# Mutations in a minibinder directed at Cas4

A phenylalanine on a strand near the C terminus, an aromatic ring in a stretch rich in basic side chains, was the most distinctive residue of the site. The target was the CRISPR-associated exonuclease Cas4 from Sulfolobaceae.

Target sequence: MITGVSVKHYVFCPVILRVEGIGFGERLTEAMREGTEVEAEKVMAFLYPTLKAKEVIRKPYLKYRDLSGVPDYVLRFSYYSSPLDLKDSRRVSLDHKAQVLFYAYLMEMSGTVVKEAFLYYVPLERLIRIPYTYQSREYVERTIREIREIIRGGTGRHLRVTQEAKKCINCGFFYACRPRRQGKFFVREL

Starting minibinder, 63 residues: DFEEQENKNKKELTEELSKILSEKVAKELTDMLYEISDNWPDEFYVIFKTPDGRPYEVWWEEQ

Co-folded model of the target and the binder:
């Protein structure tokens, strides 16, 4: 089962998918625990008048074949719908974009008209609108294919840590991944 | 290859330890050291004594 979390992990660091495939689970790190807690009701009450959605669905389960995901919200408009994710982060990043576009893809493949996706960065008070286009669909489909190759083990030799050491230490998979360092033991008489 | 180099380094450590310990004990200590290294993110030092009571220290250095 490929999920929105799988897509986010792949874009952040493909090695996470290998570690998960062996059976290790993600653990909370100190940095993740220090993140700002999101009060979703207050945020949506602020955004709802601006977005003018007809309906807001909290954490709907999306499924299409072996793909699934739970966006924070789906906004329903007159002629289309959009996924929306809240991010408790001051950093706008590609893994967040890829995840929410994956939700748009799931909705589209399940028969929903989707024209855009949203990210709201709570600490920045910044709403980002991402058009859902043919290029978006191609990107998501390519990403899904790459994830499937990793899960099958066919490209395992090409997986490398793609993050800075500071981010690796705070990764929830650091305990299992532990980037190996070249070295050896030395012995001396005391 | 990382695995190949690690296996070579293990063999060299066991050979060095065998000069002051039995081959069996040297191999057991080598395996223990690499198990600790895999599970311990910080620097560490292991102190042991030979059968005649002489103290030795073994530690990891990144290359």
């Amino acid at each position: 089962m490929i999920t929105g979390v799988s897509v986010k992990h792949y874009v952040f660091c493909p090695v996470i998918l290998r570690v998960e495939g062996i059976g290790f689970g993600e653990r909370l790190t100190e940095a993740m625990r220090e993140g700002t807690e999101v009060e979703a009701e207050k945020v949506m009450a602020f955004l709802y008048p601006t977005l003018k959605a007809k309906e807001v669905i909290r954490k709907p389960y999306l499924k299409y074949r072996d793909l699934s995901g739970v966006p924070d919200y789906v906004l329903r408009f007159s002629y289309y719908s959009s996924p929306l994710d809240l991010k408790d982060s001051r950093r706008v990043s590609l893994d967040h974009k890829a995840q929410v576009l994956f939700y748009a893809y799931l909705m589209e493949m399940s028969g929903t008209v989707v024209k855009e996706a949203f990210l709201y960065y709570v600490p920045l008070e910044r709403l980002i609108r991402i058009p859902y286009t043919y290029q978006s669909r191609e990107y998501v489909e390519r990403t899904i294919r790459e994830i499937r190759e990793i899960i099958r083990g066919g490209t395992g030799r090409h997986l490398r840590v793609t993050q800075e050491a500071k981010k690796c230490i705070n990764c929830g998979f650091f305990y299992a991944c532990r980037p190996r360092r070249q070295g050896k033991f030395f012995v001396r008489e005391l | 290859d990382f695995e190949e180099q690690e296996n070579k380094n293990k063999k060299e450590l066991t050979e060095e330890l065998s000069k002051i310990l039995s081959e069996k004990v040297a191999k057991e200590l080598t395996d223990m050291l690499y198990e600790i290294s895999d599970n311990w993110p910080d620097e560490f030092y292991v102190i042991f004594k030979t059968p005649d009571g002489r103290p030795y220290e073994v530690w990891w250095e990144e290359q």

All structures and outcomes came from a computational model and remain plausible but untested predictions. Every mutation was in the binder, and each mutant was built from and compared with the best design so far, called the reference.

## 1. Leu13Asn/Glu57Tyr/Glu62Phe

Leu13 in the first helix became polar, and Glu57 and Glu62 in the second strand became aromatic. Their original contacts were unknown because the starting design could not be placed reliably on the target. The predicted verdict was reduced binding. The mutant could not be placed either, leaving the loss unexplained.

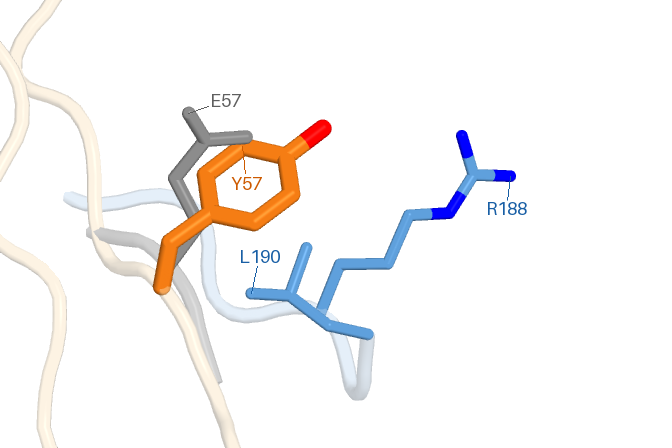
Glu57Tyr is shown with the old side chain in gray, the new one in orange, and target Arg188 and Leu190 in blue. Each close-up shows one of several predicted models, with close polar atoms joined by dashes; a bond that most other predictions lack is treated as absent in the text.

## 2. Leu13Tyr/Glu61Val/Gln63Glu

These mutations enlarged Leu13, removed the charge of Glu61 in the second strand and made the terminal Gln63 acidic. Predicted affinity went down. No dependable binding geometry emerged to suggest why.

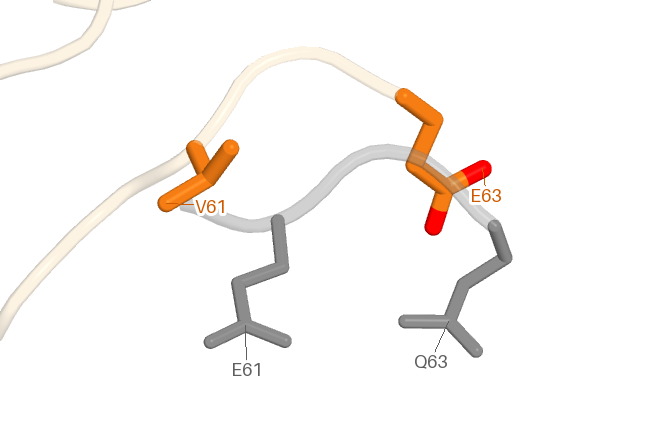
Gln63Glu and Glu61Val are shown, with no target residue near enough to draw.

## 3. Glu6Leu/Glu16Gln/Glu57Asp

The first helix lost the charges of Glu6 and Glu16, while Glu57 became a shorter acid. Modelled binding held steady. Placement remained uncertain, and the starting design stayed the reference.

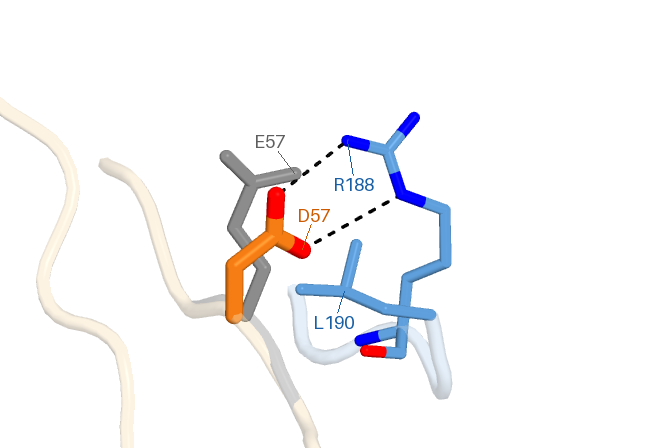
Glu57Asp is shown with target Arg188 and Leu190.

## 4. Asp38Arg/Tyr56Arg

Arginine replaced Asp38 in the second helix and Tyr56 in the second strand. Compared with the reference, the pair produced looser predicted binding. Added positive charge may have suited this basic site poorly, although no reliable contacts supported that inference.

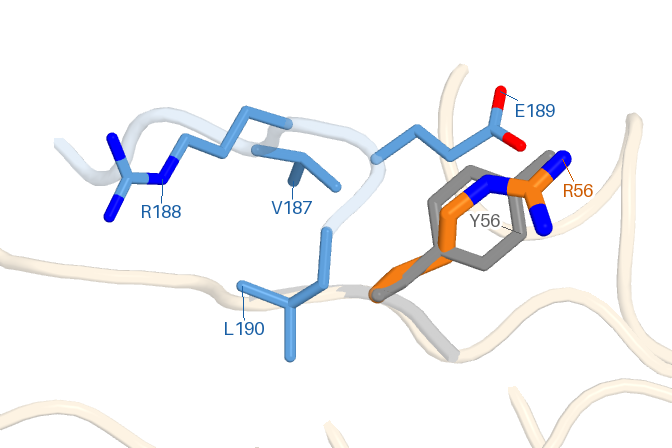
Tyr56Arg is shown with target Val187, Arg188, Glu189 and Leu190.

## 5. Phe44Gln/Pro55Gly/Tyr56His

Loop residue Phe44 became polar, while the second strand exchanged rigid Pro55 for flexible glycine and Tyr56 for a smaller ring. The computed effect on binding was neutral. The binder's position was still unresolved, and the mutations were not kept.

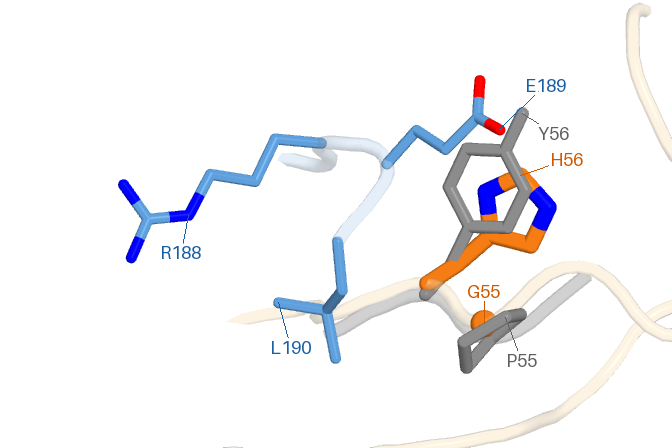
Tyr56His and Pro55Gly are shown with target Arg188, Glu189 and Leu190.

## 6. Leu13Arg/Trp59Val

Leu13 took on a positive charge, and bulky Trp59 in the second strand gave way to a small, branched residue. The predicted verdict was essentially unchanged binding. With no trustworthy complex, the roles of both positions stayed open, and the reference stood.

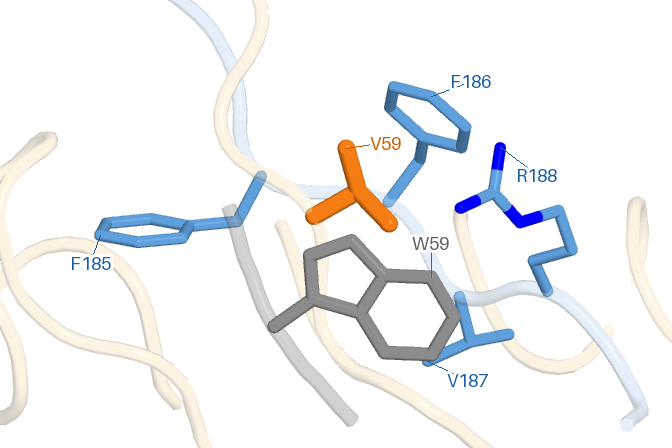
Trp59Val is shown with target Phe185, Phe186, Val187 and Arg188.

## 7. Glu16Ala/Tyr34Phe

Glu16 was trimmed to helix-favoring alanine, and Tyr34 in the second helix lost its hydroxyl. Predicted affinity stayed about the same. This mutant also lacked a defined interface and was set aside.

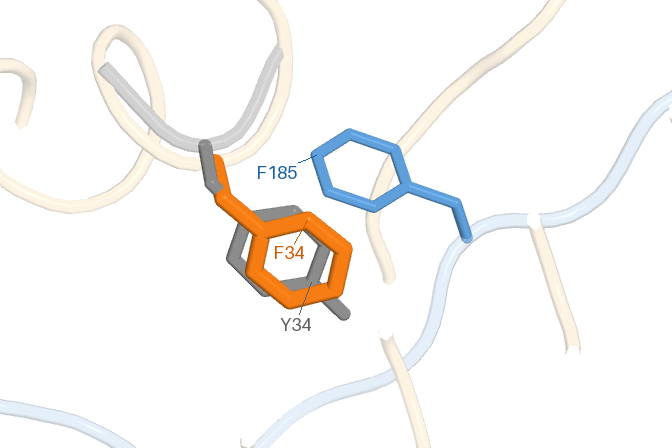
Tyr34Phe is shown with target Phe185.

## 8. Tyr34Phe/Pro41Met/Glu61Trp

Tyr34Phe was combined with large hydrophobic replacements for loop residue Pro41 and strand residue Glu61. Modelled binding worsened. Because Tyr34Phe had appeared in a neutral mutant, the other two mutations were likelier causes, but no clear interface was available to check this.

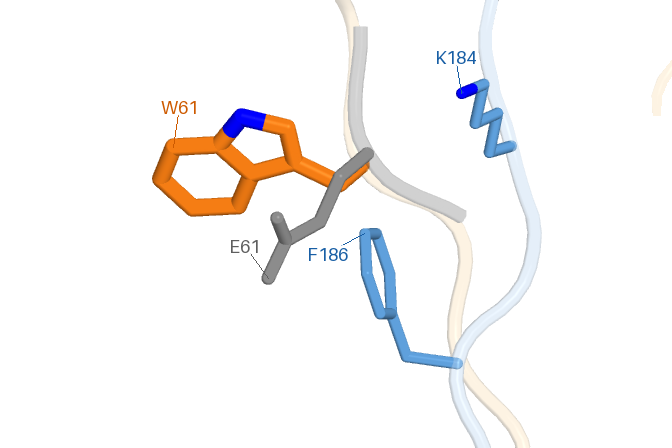
Glu61Trp is shown with target Lys184 and Phe186.

## 9. Phe44Thr/Tyr56Phe/Trp60Glu

Aromatic Phe44 and Trp60 became polar and acidic, respectively, and Tyr56 lost its hydroxyl. Relative to the reference, these mutations gave looser computed binding. Losing hydrophobic surface may have mattered, though the complex was too uncertain to tell.

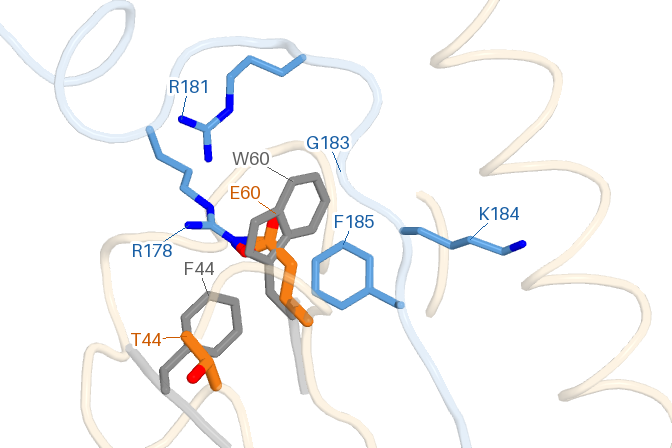
Trp60Glu and Phe44Thr are shown with target Arg178, Arg181, Gly183, Lys184 and Phe185.

## 10. Leu29Phe/Phe44Ile

Leu29 in the second helix became aromatic and loop residue Phe44 became aliphatic; neither had known contacts. The predicted effect on binding was positive, and the mutant became the reference.

The binder now adopted a well-defined position, with Ile44 against target Phe185, while Phe29 had no consistent partner. Isoleucine may have helped seat the loop, or phenylalanine may have altered the binder's internal packing, but their effects could not be separated.

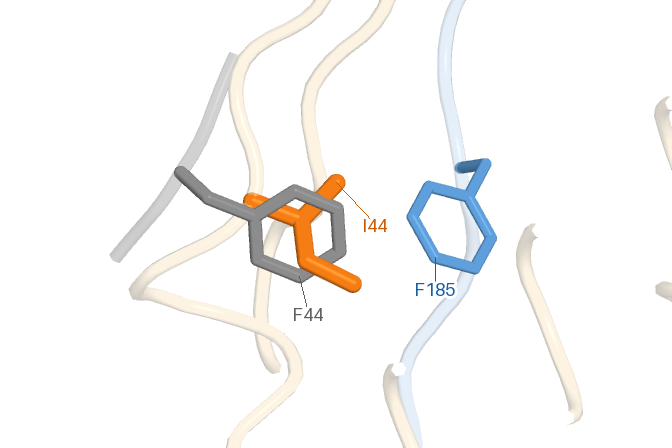
Phe44Ile is shown with target Phe185.

## 11. Asn9Gln/Glu12Asp/Leu17Asp

In the first helix, Asn9 had hydrogen-bonded to the backbone of target Gly183 and rested against target Lys184. Glu12 had grazed that lysine, and Leu17 had contacted target Val187. The predicted verdict was reduced binding.

The binder no longer had a reliable placement. An aspartate facing a nonpolar valine was a plausible cause, although lengthening Asn9 could also have disturbed its hydrogen bond.

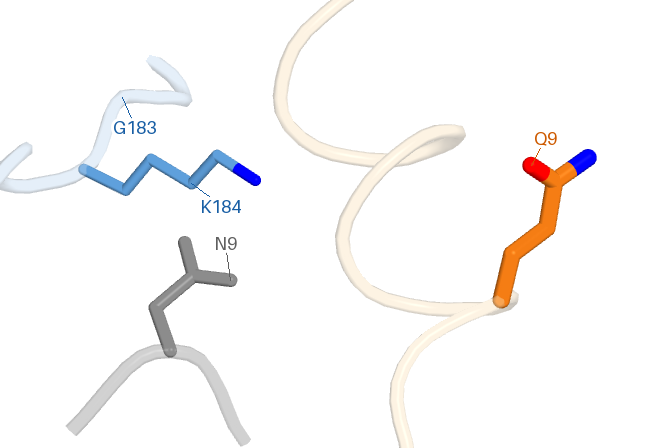
Asn9Gln is shown with target Gly183 and Lys184.

## 12. Arg54Leu/Val58Ala/Glu62Thr

Along the second strand, Arg54 had formed a salt bridge with target Glu189, Val58 had lain against target Phe185 and Val187, and Glu62 had met target Arg181. Predicted affinity fell.

New contacts could not be assigned. Removing a charge pair and shrinking a hydrophobic side chain may both have weakened the strand's hold.

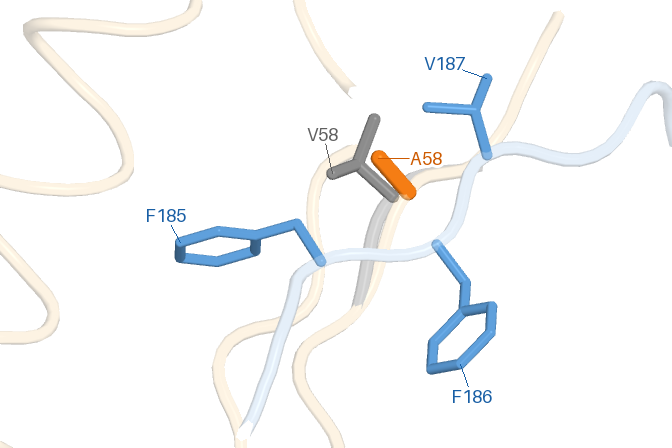
Val58Ala is shown with target Phe185, Phe186 and Val187.

## 13. Asp38Phe/Asn39Asp/Trp60Phe

In the second helix, Asp38 had brushed target Arg180, and Asn39 had brushed target Cys177 and Arg178. Trp60 had covered target Gly183, Lys184 and Phe185. Modelled binding was steady, and the reference was retained.

The binder shifted, with Phe38 skimming target Arg178 and Arg180, and Asp39 skimming target Ala165. Phe60 kept the tryptophan's partners and added target Arg181, but binder Asp42 lost its salt bridge to target Arg178. Gains and losses may have cancelled.

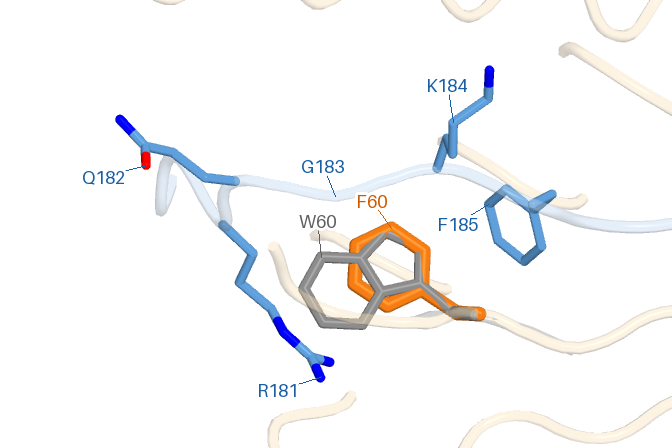
Trp60Phe is shown with target Arg181 through Phe185.

## 14. Phe2Tyr/Tyr56Val/Trp59Tyr

Phe2 in the first helix had contacted target Arg180, Arg181 and Gln182, and Tyr56 had spanned target Val187, Arg188 and Glu189. Trp59 had lain across target Phe186, Val187 and Arg188, sharing a backbone hydrogen bond with that phenylalanine. The mutant gave looser predicted binding than the reference.

Its orientation became uncertain. Smaller side chains at 56 and 59 probably covered less of the target strand, although a contribution from Phe2Tyr could not be excluded.

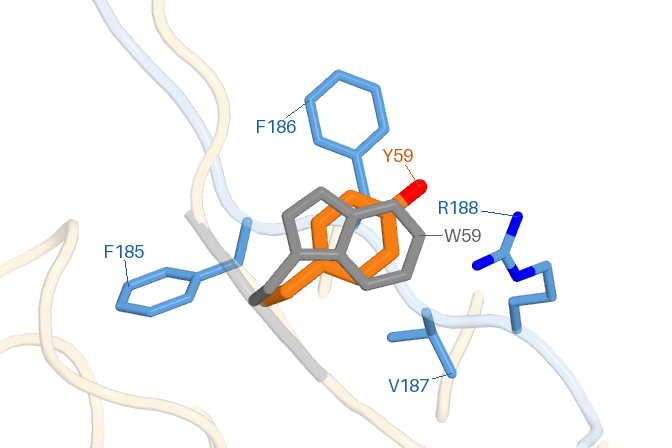
Trp59Tyr is shown with target Phe185 through Arg188.

## 15. Leu17Asp/Glu61Tyr

Leu17 had touched target Val187, while Glu61 had paired its backbone with target Lys184 and leaned on target Phe186. The computed effect on binding was strongly negative.

No reliable interface remained. Leu17Asp had now appeared in two losses, consistent with a penalty for charge at a nonpolar contact, but Glu61Tyr may have shared responsibility.

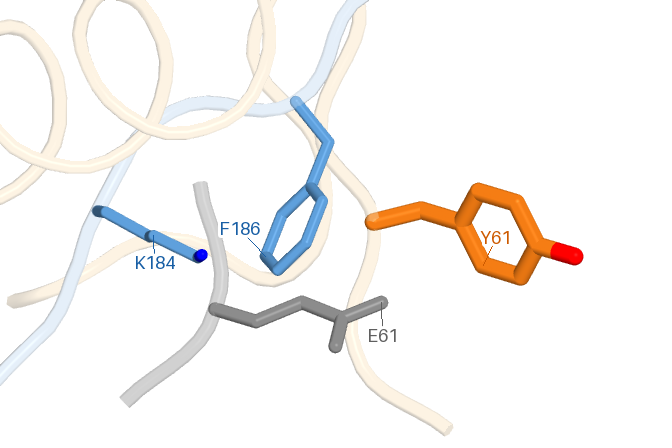
Glu61Tyr is shown with target Lys184 and Phe186.

## 16. Pro41Gly/Tyr45Ser/Trp60Phe

Pro41 had lacked a stable partner, Tyr45 in the first strand had only grazed target Leu190, and Trp60 had covered target Gly183 through Phe185. The predicted verdict was greatly improved binding, and this mutant became the reference.

The binder moved, and Ser45 formed a backbone-to-backbone hydrogen bond with target Arg129. Gly41 lightly touched target Phe174 and Arg178, and Phe60 again added target Arg181. Binder Phe29 reached target Arg126, and binder Met32 reached target Val92 and Leu124. Binder Gln5, Ile44 and Tyr56 lost contact with target Gln182, Phe185 and Val187, respectively.

A more flexible loop and a smaller residue at 45 may have let the first strand pair with the target. Trp60Phe had also been in neutral mutant 13, which pointed toward the other two mutations without isolating either.

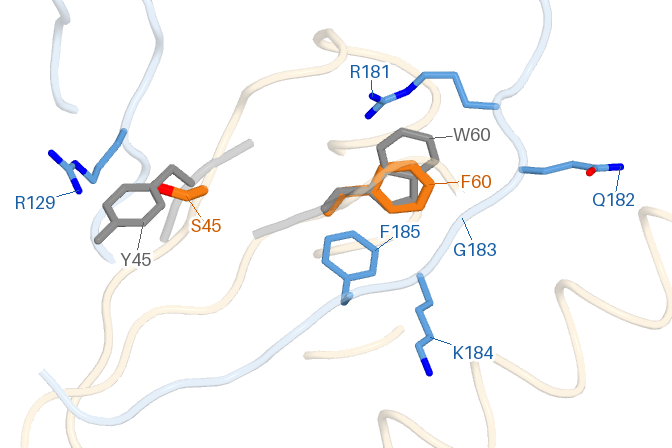
Trp60Phe and Tyr45Ser are shown with target Arg129 and Arg181 through Phe185.

## 17. Asp1Ser/Phe29Leu/Ile44Phe

Asp1, which had no steady partner, became serine, while positions 29 and 44 reverted to their starting residues. Phe29 had rested on target Arg126, and Ile44 on target Ile130. Predicted affinity rose, and the mutant became the reference.

Ser1 found no regular partner, Leu29 kept target Arg126, and Phe44 contacted both target Ile128 and Phe185. Binder Asp42 gained packing against target Lys97, and binder Glu43 a salt bridge to target Arg181. Binder Met32, Ser37 and Phe48 lost contact with target Leu124, Phe185 and Arg126, respectively. Reversing the mutations of mutant 10 may have helped because, in the shifted arrangement, the larger ring at 44 could bridge two target strands.

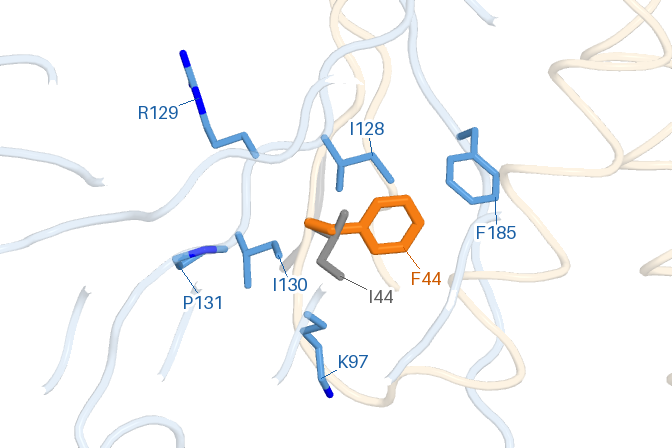
Ile44Phe is shown with target Lys97, Ile128 through Pro131, and Phe185.

## 18. Leu17Glu/Ile47Glu/Val58Ile

Leu17 had contacted target Val187, and Val58 had contacted target Phe185 and Val187. Ile47 had paired its backbone with target Leu127 and nestled against target Leu127 and Leu190. Modelled binding worsened sharply, and the reference stood.

The binder could no longer be placed with confidence. Two acids at hydrophobic contacts were a likelier cause than the conservative Val58Ile, although none was tested alone.

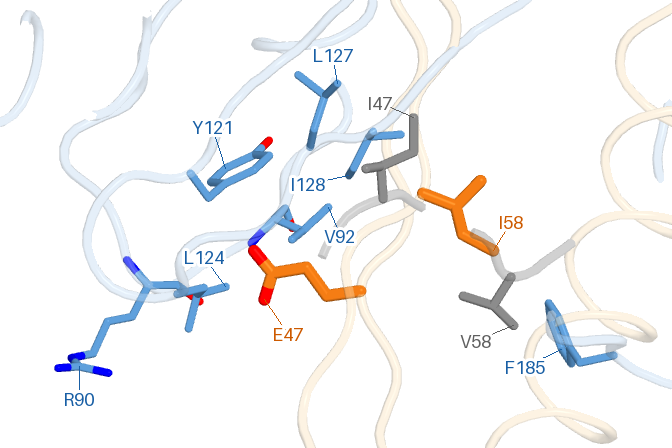
Ile47Glu and Val58Ile are shown with target residues including Leu127, Ile128 and Phe185.

## The final design and the target's preferences

Mutant 17 was the best design, with far better predicted binding than the start. Its net mutations were Asp1Ser/Pro41Gly/Tyr45Ser/Trp60Phe.

Final sequence: SFEEQENKNKKELTEELSKILSEKVAKELTDMLYEISDNWGDEFSVIFKTPDGRPYEVWFEEQ

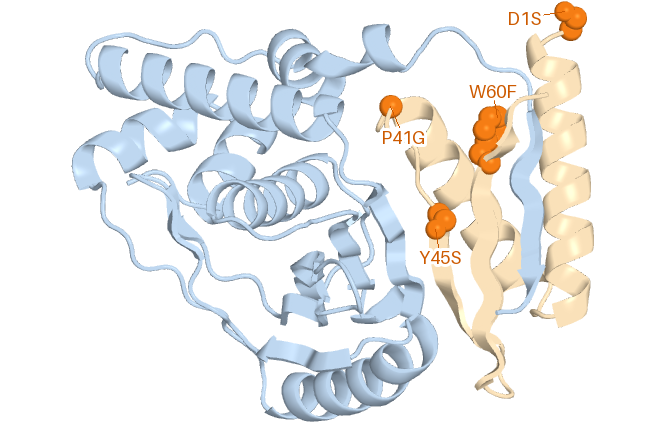
The final complex is shown with the target in pale blue, the binder in pale orange, and side chains differing from the start as orange spheres.

The predictions favored backbone pairing with two target segments. Binder Ser45 and Ile47 paired with target Arg129 and Leu127, while binder positions 55, 57, 59, 61 and 63 ran along the target from Leu190 to Gln182.

Hydrophobic side chains supported this pairing. Binder Leu13, Leu33, Tyr34, Phe44, Val58 and Phe60 surrounded target Phe185, and binder Met32, Ile36 and Trp40 covered target Val92 and Ile128. Complementary charges completed the interface: binder Asp42 with target Lys97, binder Glu43 and Glu62 with target Arg181, binder Glu57 with target Arg129 and Arg188, and binder Arg54 with target Glu189.

Because mutations came in groups, preferences at single positions remained inferences. The predictions favored small residues at binder positions 41 and 45, aliphatic ones at 17, 47 and 58, and aromatic ones at 56, 59 and 60, as well as at 44 once the binder had shifted. They disfavored mutants that shrank 56, 58 or 59 in the docked binder or removed the charges at 54 and 62, and above all those that placed acids at 17 or 47.